Q: Which surface of the target does this binder cover? The target is an iron-sulfur cluster biosynthesis family protein from Chengkuizengella, and the design is a 70-residue minibinder.

Target: MQITITESAKNELMNKVNTDQYYIKLAHDAEGCGCIMSGVAQLWIVDEKDEFDLESNSEPFSILYDSRHEVFFEQEMKLDYIPNKKSFSLSSKQQIYNASMNLYKK

Starting design: GPNAQLRALIQDAARRAGTEEEADRLLREIKDRMLRDHPILSEEIVLMAMGQQARPYPLLAYVVMLIHAQ

Predicted complex (target, then binder):
């Protein structure tokens, strides 16, 4: 999995997260969804890497993802930050996974 | 990877299925293949991913919902 982190997203993540101490994780969260076609991409701050977590190919730091949820994500995606919305965006050339994501401490 | 494989299988099913019965058979075959090829995936995860990728195809999206409701 390759994630292109834009300069805007890098700056916001480095401002909010000590990446020497914490991991950033791309999660697929279906909680609160009653529909099989739903589930949302989210960004989590996590203390540690779990058993099923893999590291994405991304710069300047890796983003964790759960190998059991890889089917929900394309191989190449872009993580951006939109300052006037104060939120992150995850997309590919084919689709928008989430146009407005917050960063959640887990 | 599993996302690209599922997308190709769903697109093929969308071209071939003209009825609910055909869609049901093709979608169950896709589910079984994904579970076989990717042992780490659960049935619920595969069905959720199928539902997401079937969204552009109303017949398939409806039938995925029916399969999941069972």

A: It covers a short target helix, S67 to F72, and nearby loops that carry I36, M37, F73 and E74. The structures are computed rather than measured, as is every verdict on whether binding strengthens, weakens or holds.

Q: What does P2R do in the binder's helix 1?

A: Predicted affinity decreases. Proline rests against the target's E70 and V71. Arginine keeps the V71 contact and forms a salt bridge with E70, while binder Q52 gains a hydrogen bond to the backbone of target F72. These gains leave the decline unexplained, though proline's rigid ring may suit the start of a helix.

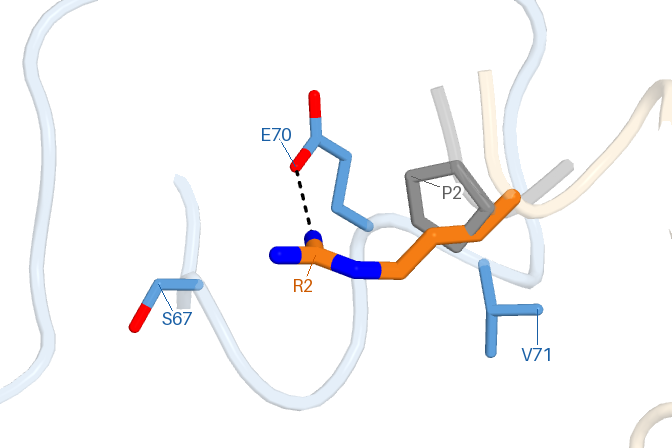
P2R beside target S67, E70 and V71, with the old side chain gray, the new one orange and target residues blue. Throughout, dashed lines are the polar contacts of just the one model drawn; the text counts only contacts that most of the models share.

Q: And L47K, in helix 3?

A: It is predicted to be very damaging. Leucine has no stable contact with the target, yet the lysine variant cannot be placed on it reliably. A charge here may disturb the binder's own hydrophobic packing.

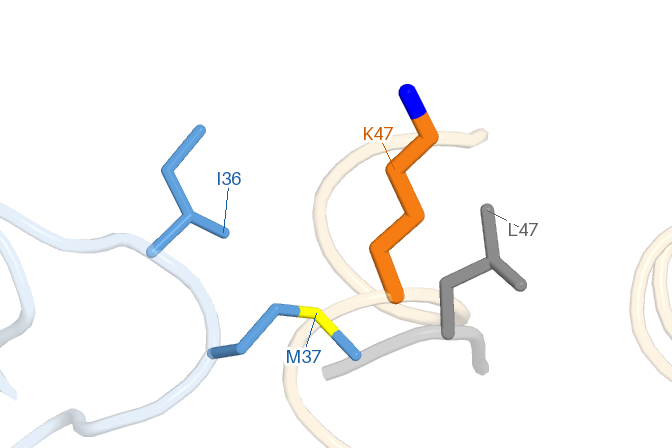
L47K with target I36 and M37.

Q: How does Q53H fare, further along that helix?

A: Predicted affinity falls, so the starting design stays. Glutamine and histidine both only graze target V71, and the contacts offer no explanation.

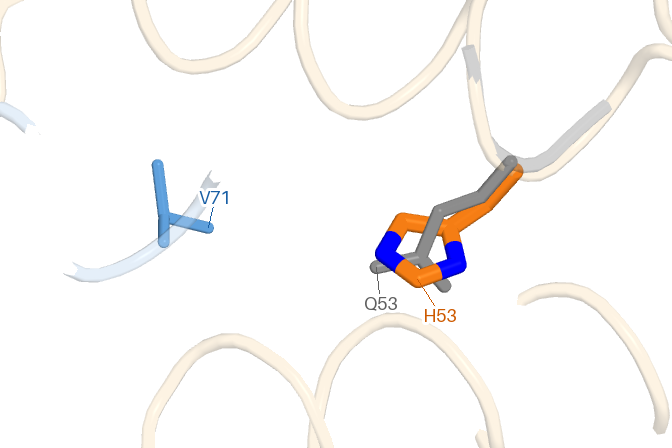
Q53H with target V71.

Q: What about Q53L?

A: Predicted affinity rises, and this variant becomes the best design so far. Glutamine brushes target V71, whereas leucine brushes target Q95. Hydrogen bonds also appear from binder R7 to target Q95 and from binder R55 to target S38. Leucine is more hydrophobic and more helix-favoring than glutamine or histidine, so it may act indirectly by settling helix 3.

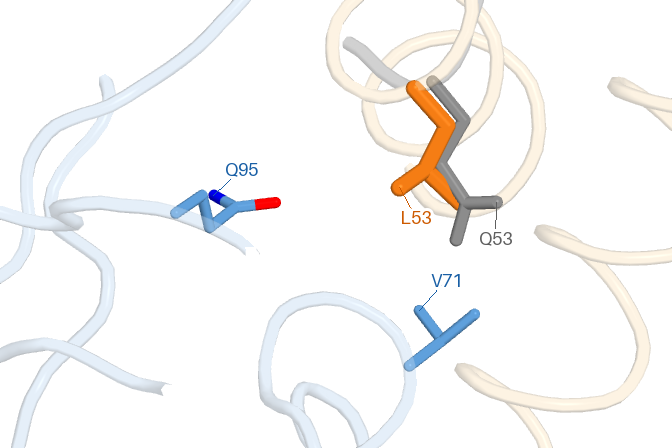
Q53L with target V71 and Q95.

Q: With Q53L carried forward, what comes of the neighboring replacement Q52M?

A: It is predicted to be tolerated, without a gain, so glutamine stays. Both side chains lie against target S38 and F72, suggesting that their similar length matters more than polarity.

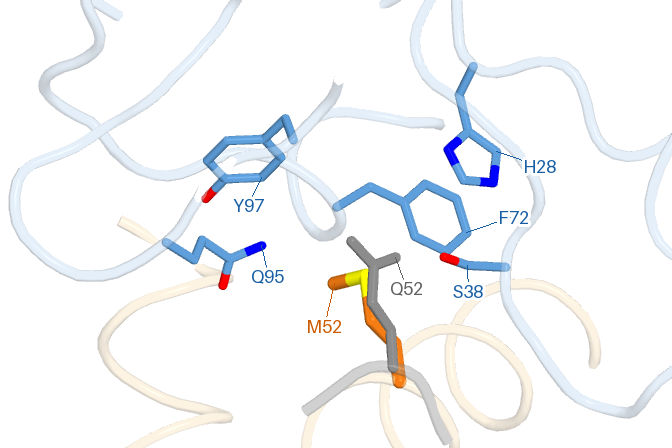
Q52M with target H28, S38, F72, Q95 and Y97.

Q: What happens with N3F, in helix 1?

A: This replacement is predicted to be harmful. Asparagine hydrogen-bonds to the backbone of target V71 and sits against V71, F73 and E74. Phenylalanine adds contact with target F72 but cannot make that bond. Binder I40 picks up target F52, while binder R7 and R55 lose their hydrogen bonds. The added packing apparently does not repay the polar losses.

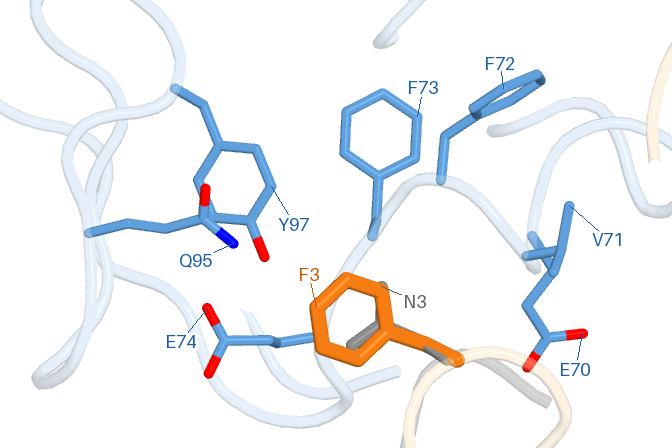
N3F with target E70 to E74, Q95 and Y97.

Q: And R55K, in helix 3?

A: Predicted affinity is about unchanged. Arginine hydrogen-bonds to target S38, while lysine keeps the positive charge but finds no lasting partner. That bond seems to contribute little.

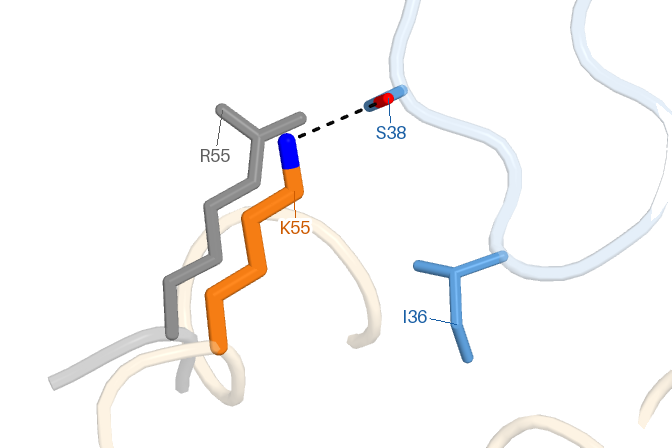
R55K with target I36 and S38.

Q: What does I45T do, earlier in the same helix?

A: It is predicted to be harmless. Isoleucine touches target H69 and F72, and threonine retains only F72. Though smaller and more polar, threonine branches near the backbone as isoleucine does, which may preserve enough of the fit.

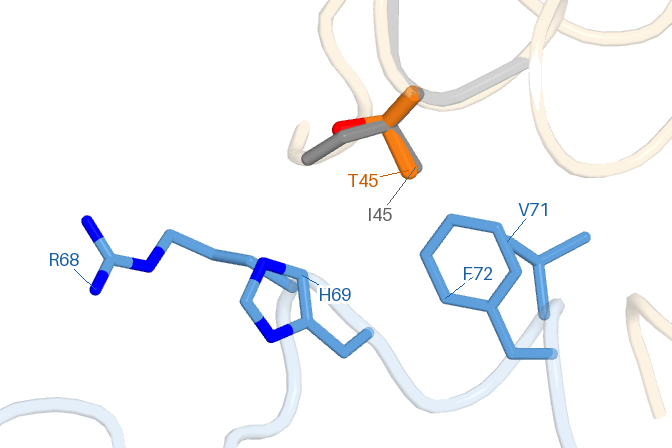
I45T with target R68, H69, V71 and F72.

Q: What about reversing a charge with R55D?

A: Predicted affinity holds roughly steady. Aspartate gives up the bond to target S38 and makes no persistent contact instead. Together with the lysine result, this suggests that neither the bond nor the charge matters much. The best design so far still carries only Q53L.

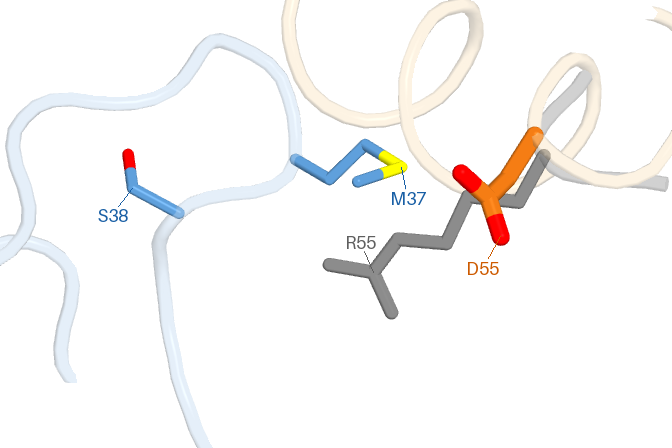
R55D with target M37 and S38.

Q: How does G51F fare, also in helix 3?

A: Predicted affinity increases, making Q53L+G51F the best design so far. Glycine has no regular contact with the target, whereas phenylalanine lies against target M37. An aromatic ring suits methionine's flexible, nonpolar side chain, and replacing glycine may also steady the helix.

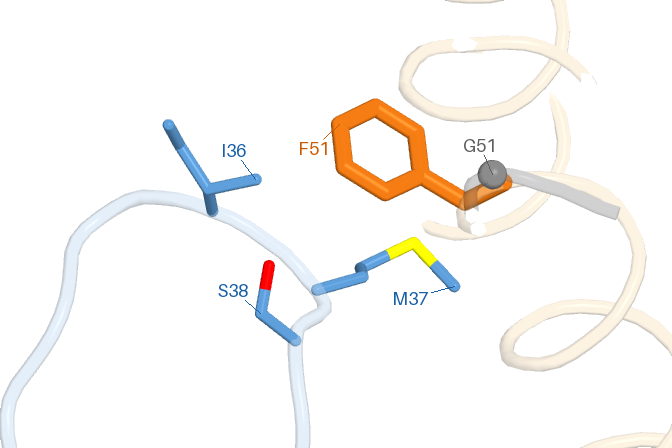
G51F with target I36, M37 and S38.

Q: On that design, what does I40L do in the loop before helix 3?

A: It is predicted to be damaging. Isoleucine nestles against target S67 and R68, which leucine hardly reaches. The two are equal in size and both hydrophobic, so the position of the branch probably decides the fit.

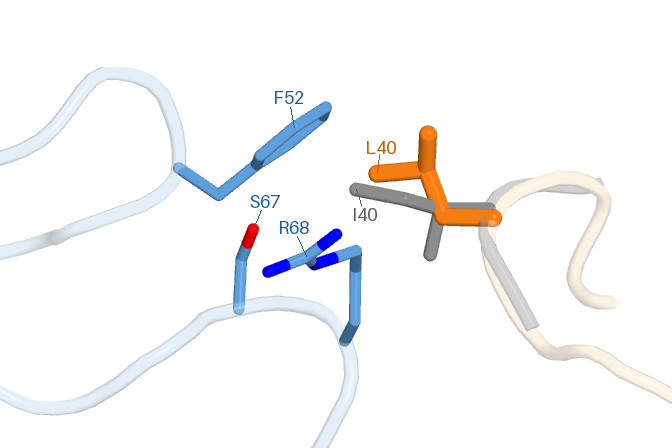
I40L with target F52, S67 and R68.

Q: And R7Q, in helix 1?

A: It is predicted to be tolerated, but is not carried forward. The shorter glutamine loses arginine's hydrogen bond to target Q95 and gains no stable contact. That bond looks dispensable, perhaps because water can replace it.

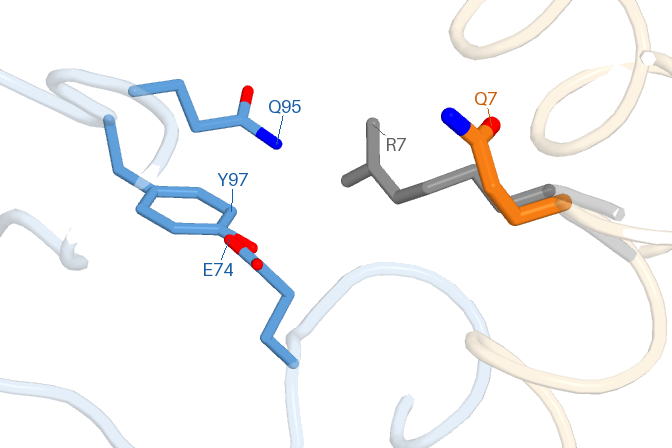
R7Q with target E74, Q95 and Y97.

Q: Back in helix 3, what comes of I45Y?

A: Predicted affinity falls sharply. Where isoleucine fits against target H69 and F72, tyrosine leaves the complex without a trustworthy arrangement. Since the small, polar threonine is tolerated, bulk is a likelier cause than the hydroxyl group.

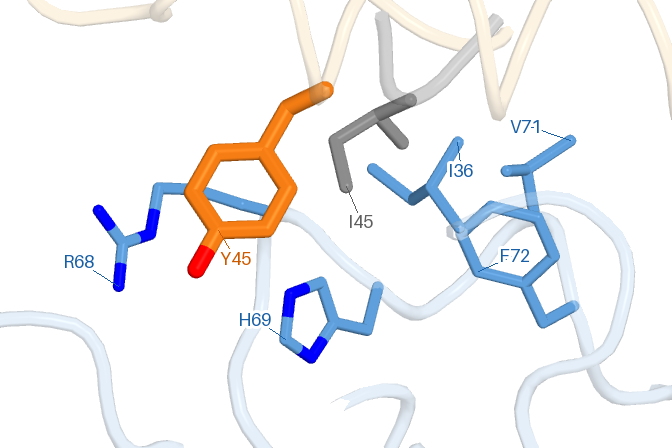
I45Y with target I36, R68, H69, V71 and F72.

Q: What does V64T do in helix 4?

A: Predicted affinity stays about level, and valine remains. The two side chains have nearly the same shape and only skim target M37, so the interface probably feels little of the added polarity.

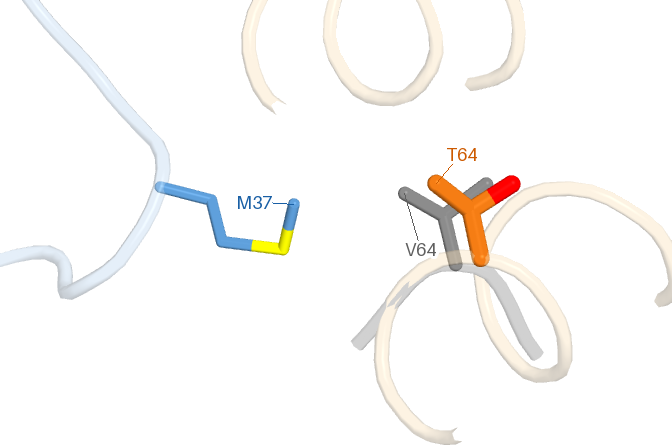
V64T with target M37.

Q: What about N3H, in helix 1?

A: Predicted affinity decreases. Histidine keeps asparagine's bond to the backbone of target V71 and its contacts with V71, F73 and E74. Binder R7 loses its bond to target Q95, but R7Q suggests that this alone costs little. The contacts do not settle the cause, although the larger ring may fit less comfortably.

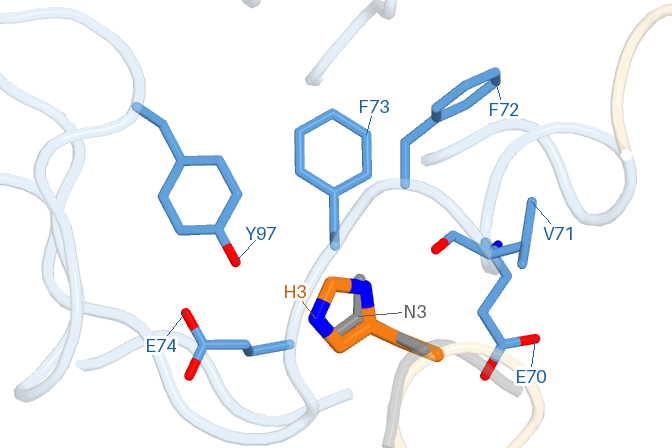
N3H with target E70 to E74 and Y97.

Q: And N3Q?

A: It is predicted to be very harmful. Glutamine still touches target V71, F73 and E74, but its hydrogen bond goes to the backbone of F72 instead of V71. Binder R7 again lets go of target Q95. The amide is the same, so the extra methylene may push helix 1 out of its preferred position.

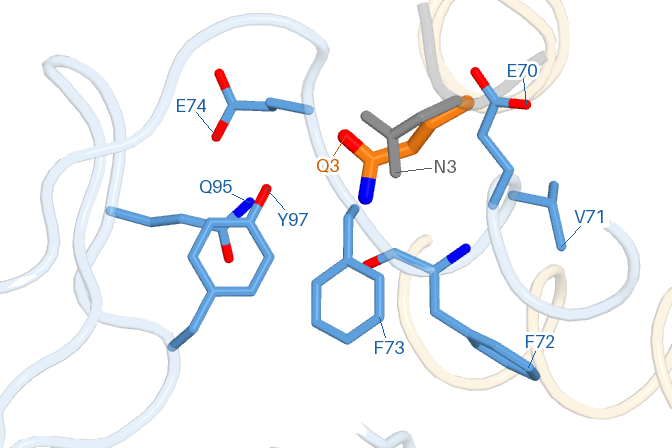
N3Q with target E70 to E74, Q95 and Y97.

Q: How does A49P fare, within helix 3?

A: Predicted affinity falls steeply. Alanine tucks against target V71 and F72, while the proline variant has no dependable modelled placement. Proline lacks the backbone hydrogen needed for helical bonding and probably distorts this stretch.

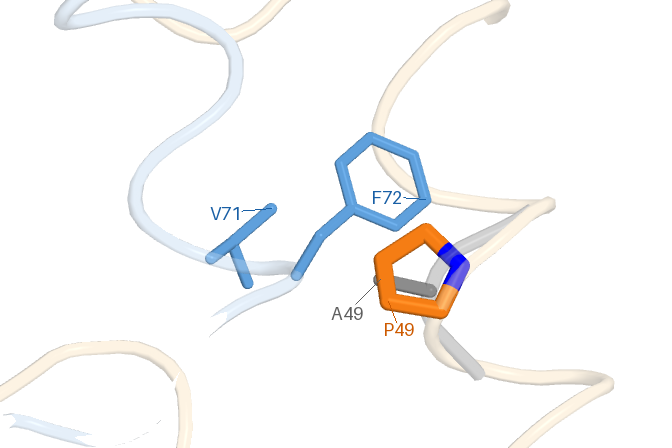
A49P with target V71 and F72.

Q: What happens with H68F, in the binder's helix 4?

A: It is predicted to be harmless but brings no clear benefit, so histidine stays. Histidine leans on target M37, and phenylalanine reaches both I36 and M37, while binder M65 also meets M37. More nonpolar contact apparently adds little here.

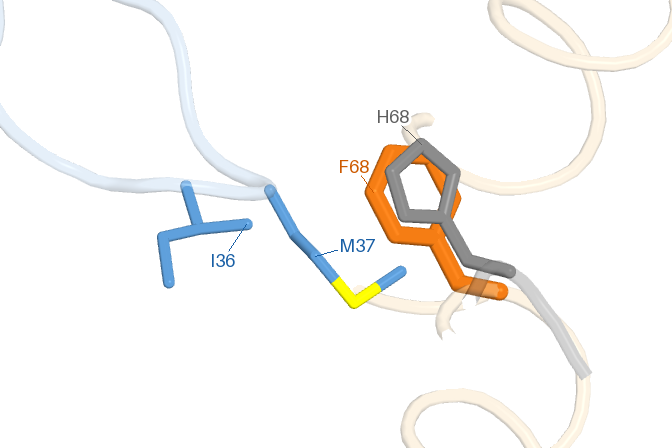
H68F with target I36 and M37.

Q: Which design is best overall?

A: The one carrying Q53L+G51F, whose predicted affinity is far above that of the starting design.

Final design: GPNAQLRALIQDAARRAGTEEEADRLLREIKDRMLRDHPILSEEIVLMAMFQLARPYPLLAYVVMLIHAQ

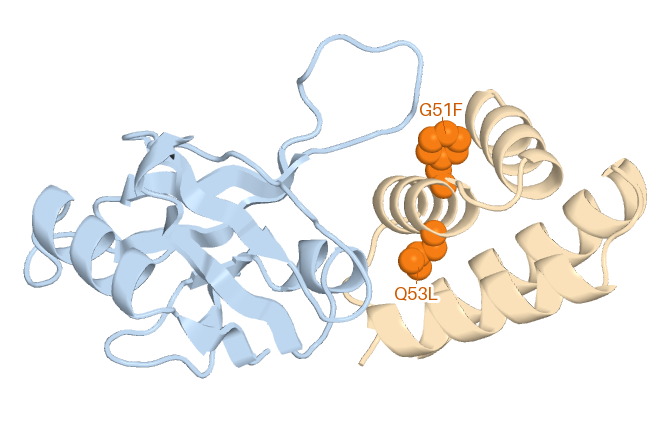
The whole final complex, with the target pale blue, the binder pale orange and the Q53L+G51F side chains as orange spheres.

Q: So what does this target want from a binder?

A: The predictions favor closely fitted, mostly nonpolar cover for the target helix from S67 to F72, supplied by binder P2, I40, L41, I45, M48 and A49. Of these, L41 and M48 are supported by contacts alone. Proline is preferred to arginine at position 2, isoleucine to leucine at 40, and a compact branched side chain suits 45. Binder N3 bonds to the target backbone and outperforms each larger replacement tried. Binder Q52 also bonds to the backbone in the final design, though methionine is tolerated there in an earlier variant.

The predicted gains come from hydrophobic residues in helix 3: phenylalanine at 51, against target M37, and leucine at 53. Binder positions 7, 55, 64 and 68 accept the replacements tried. The predictions argue most strongly against glutamine at 3, a bulky ring at 45, lysine at 47 and proline at 49.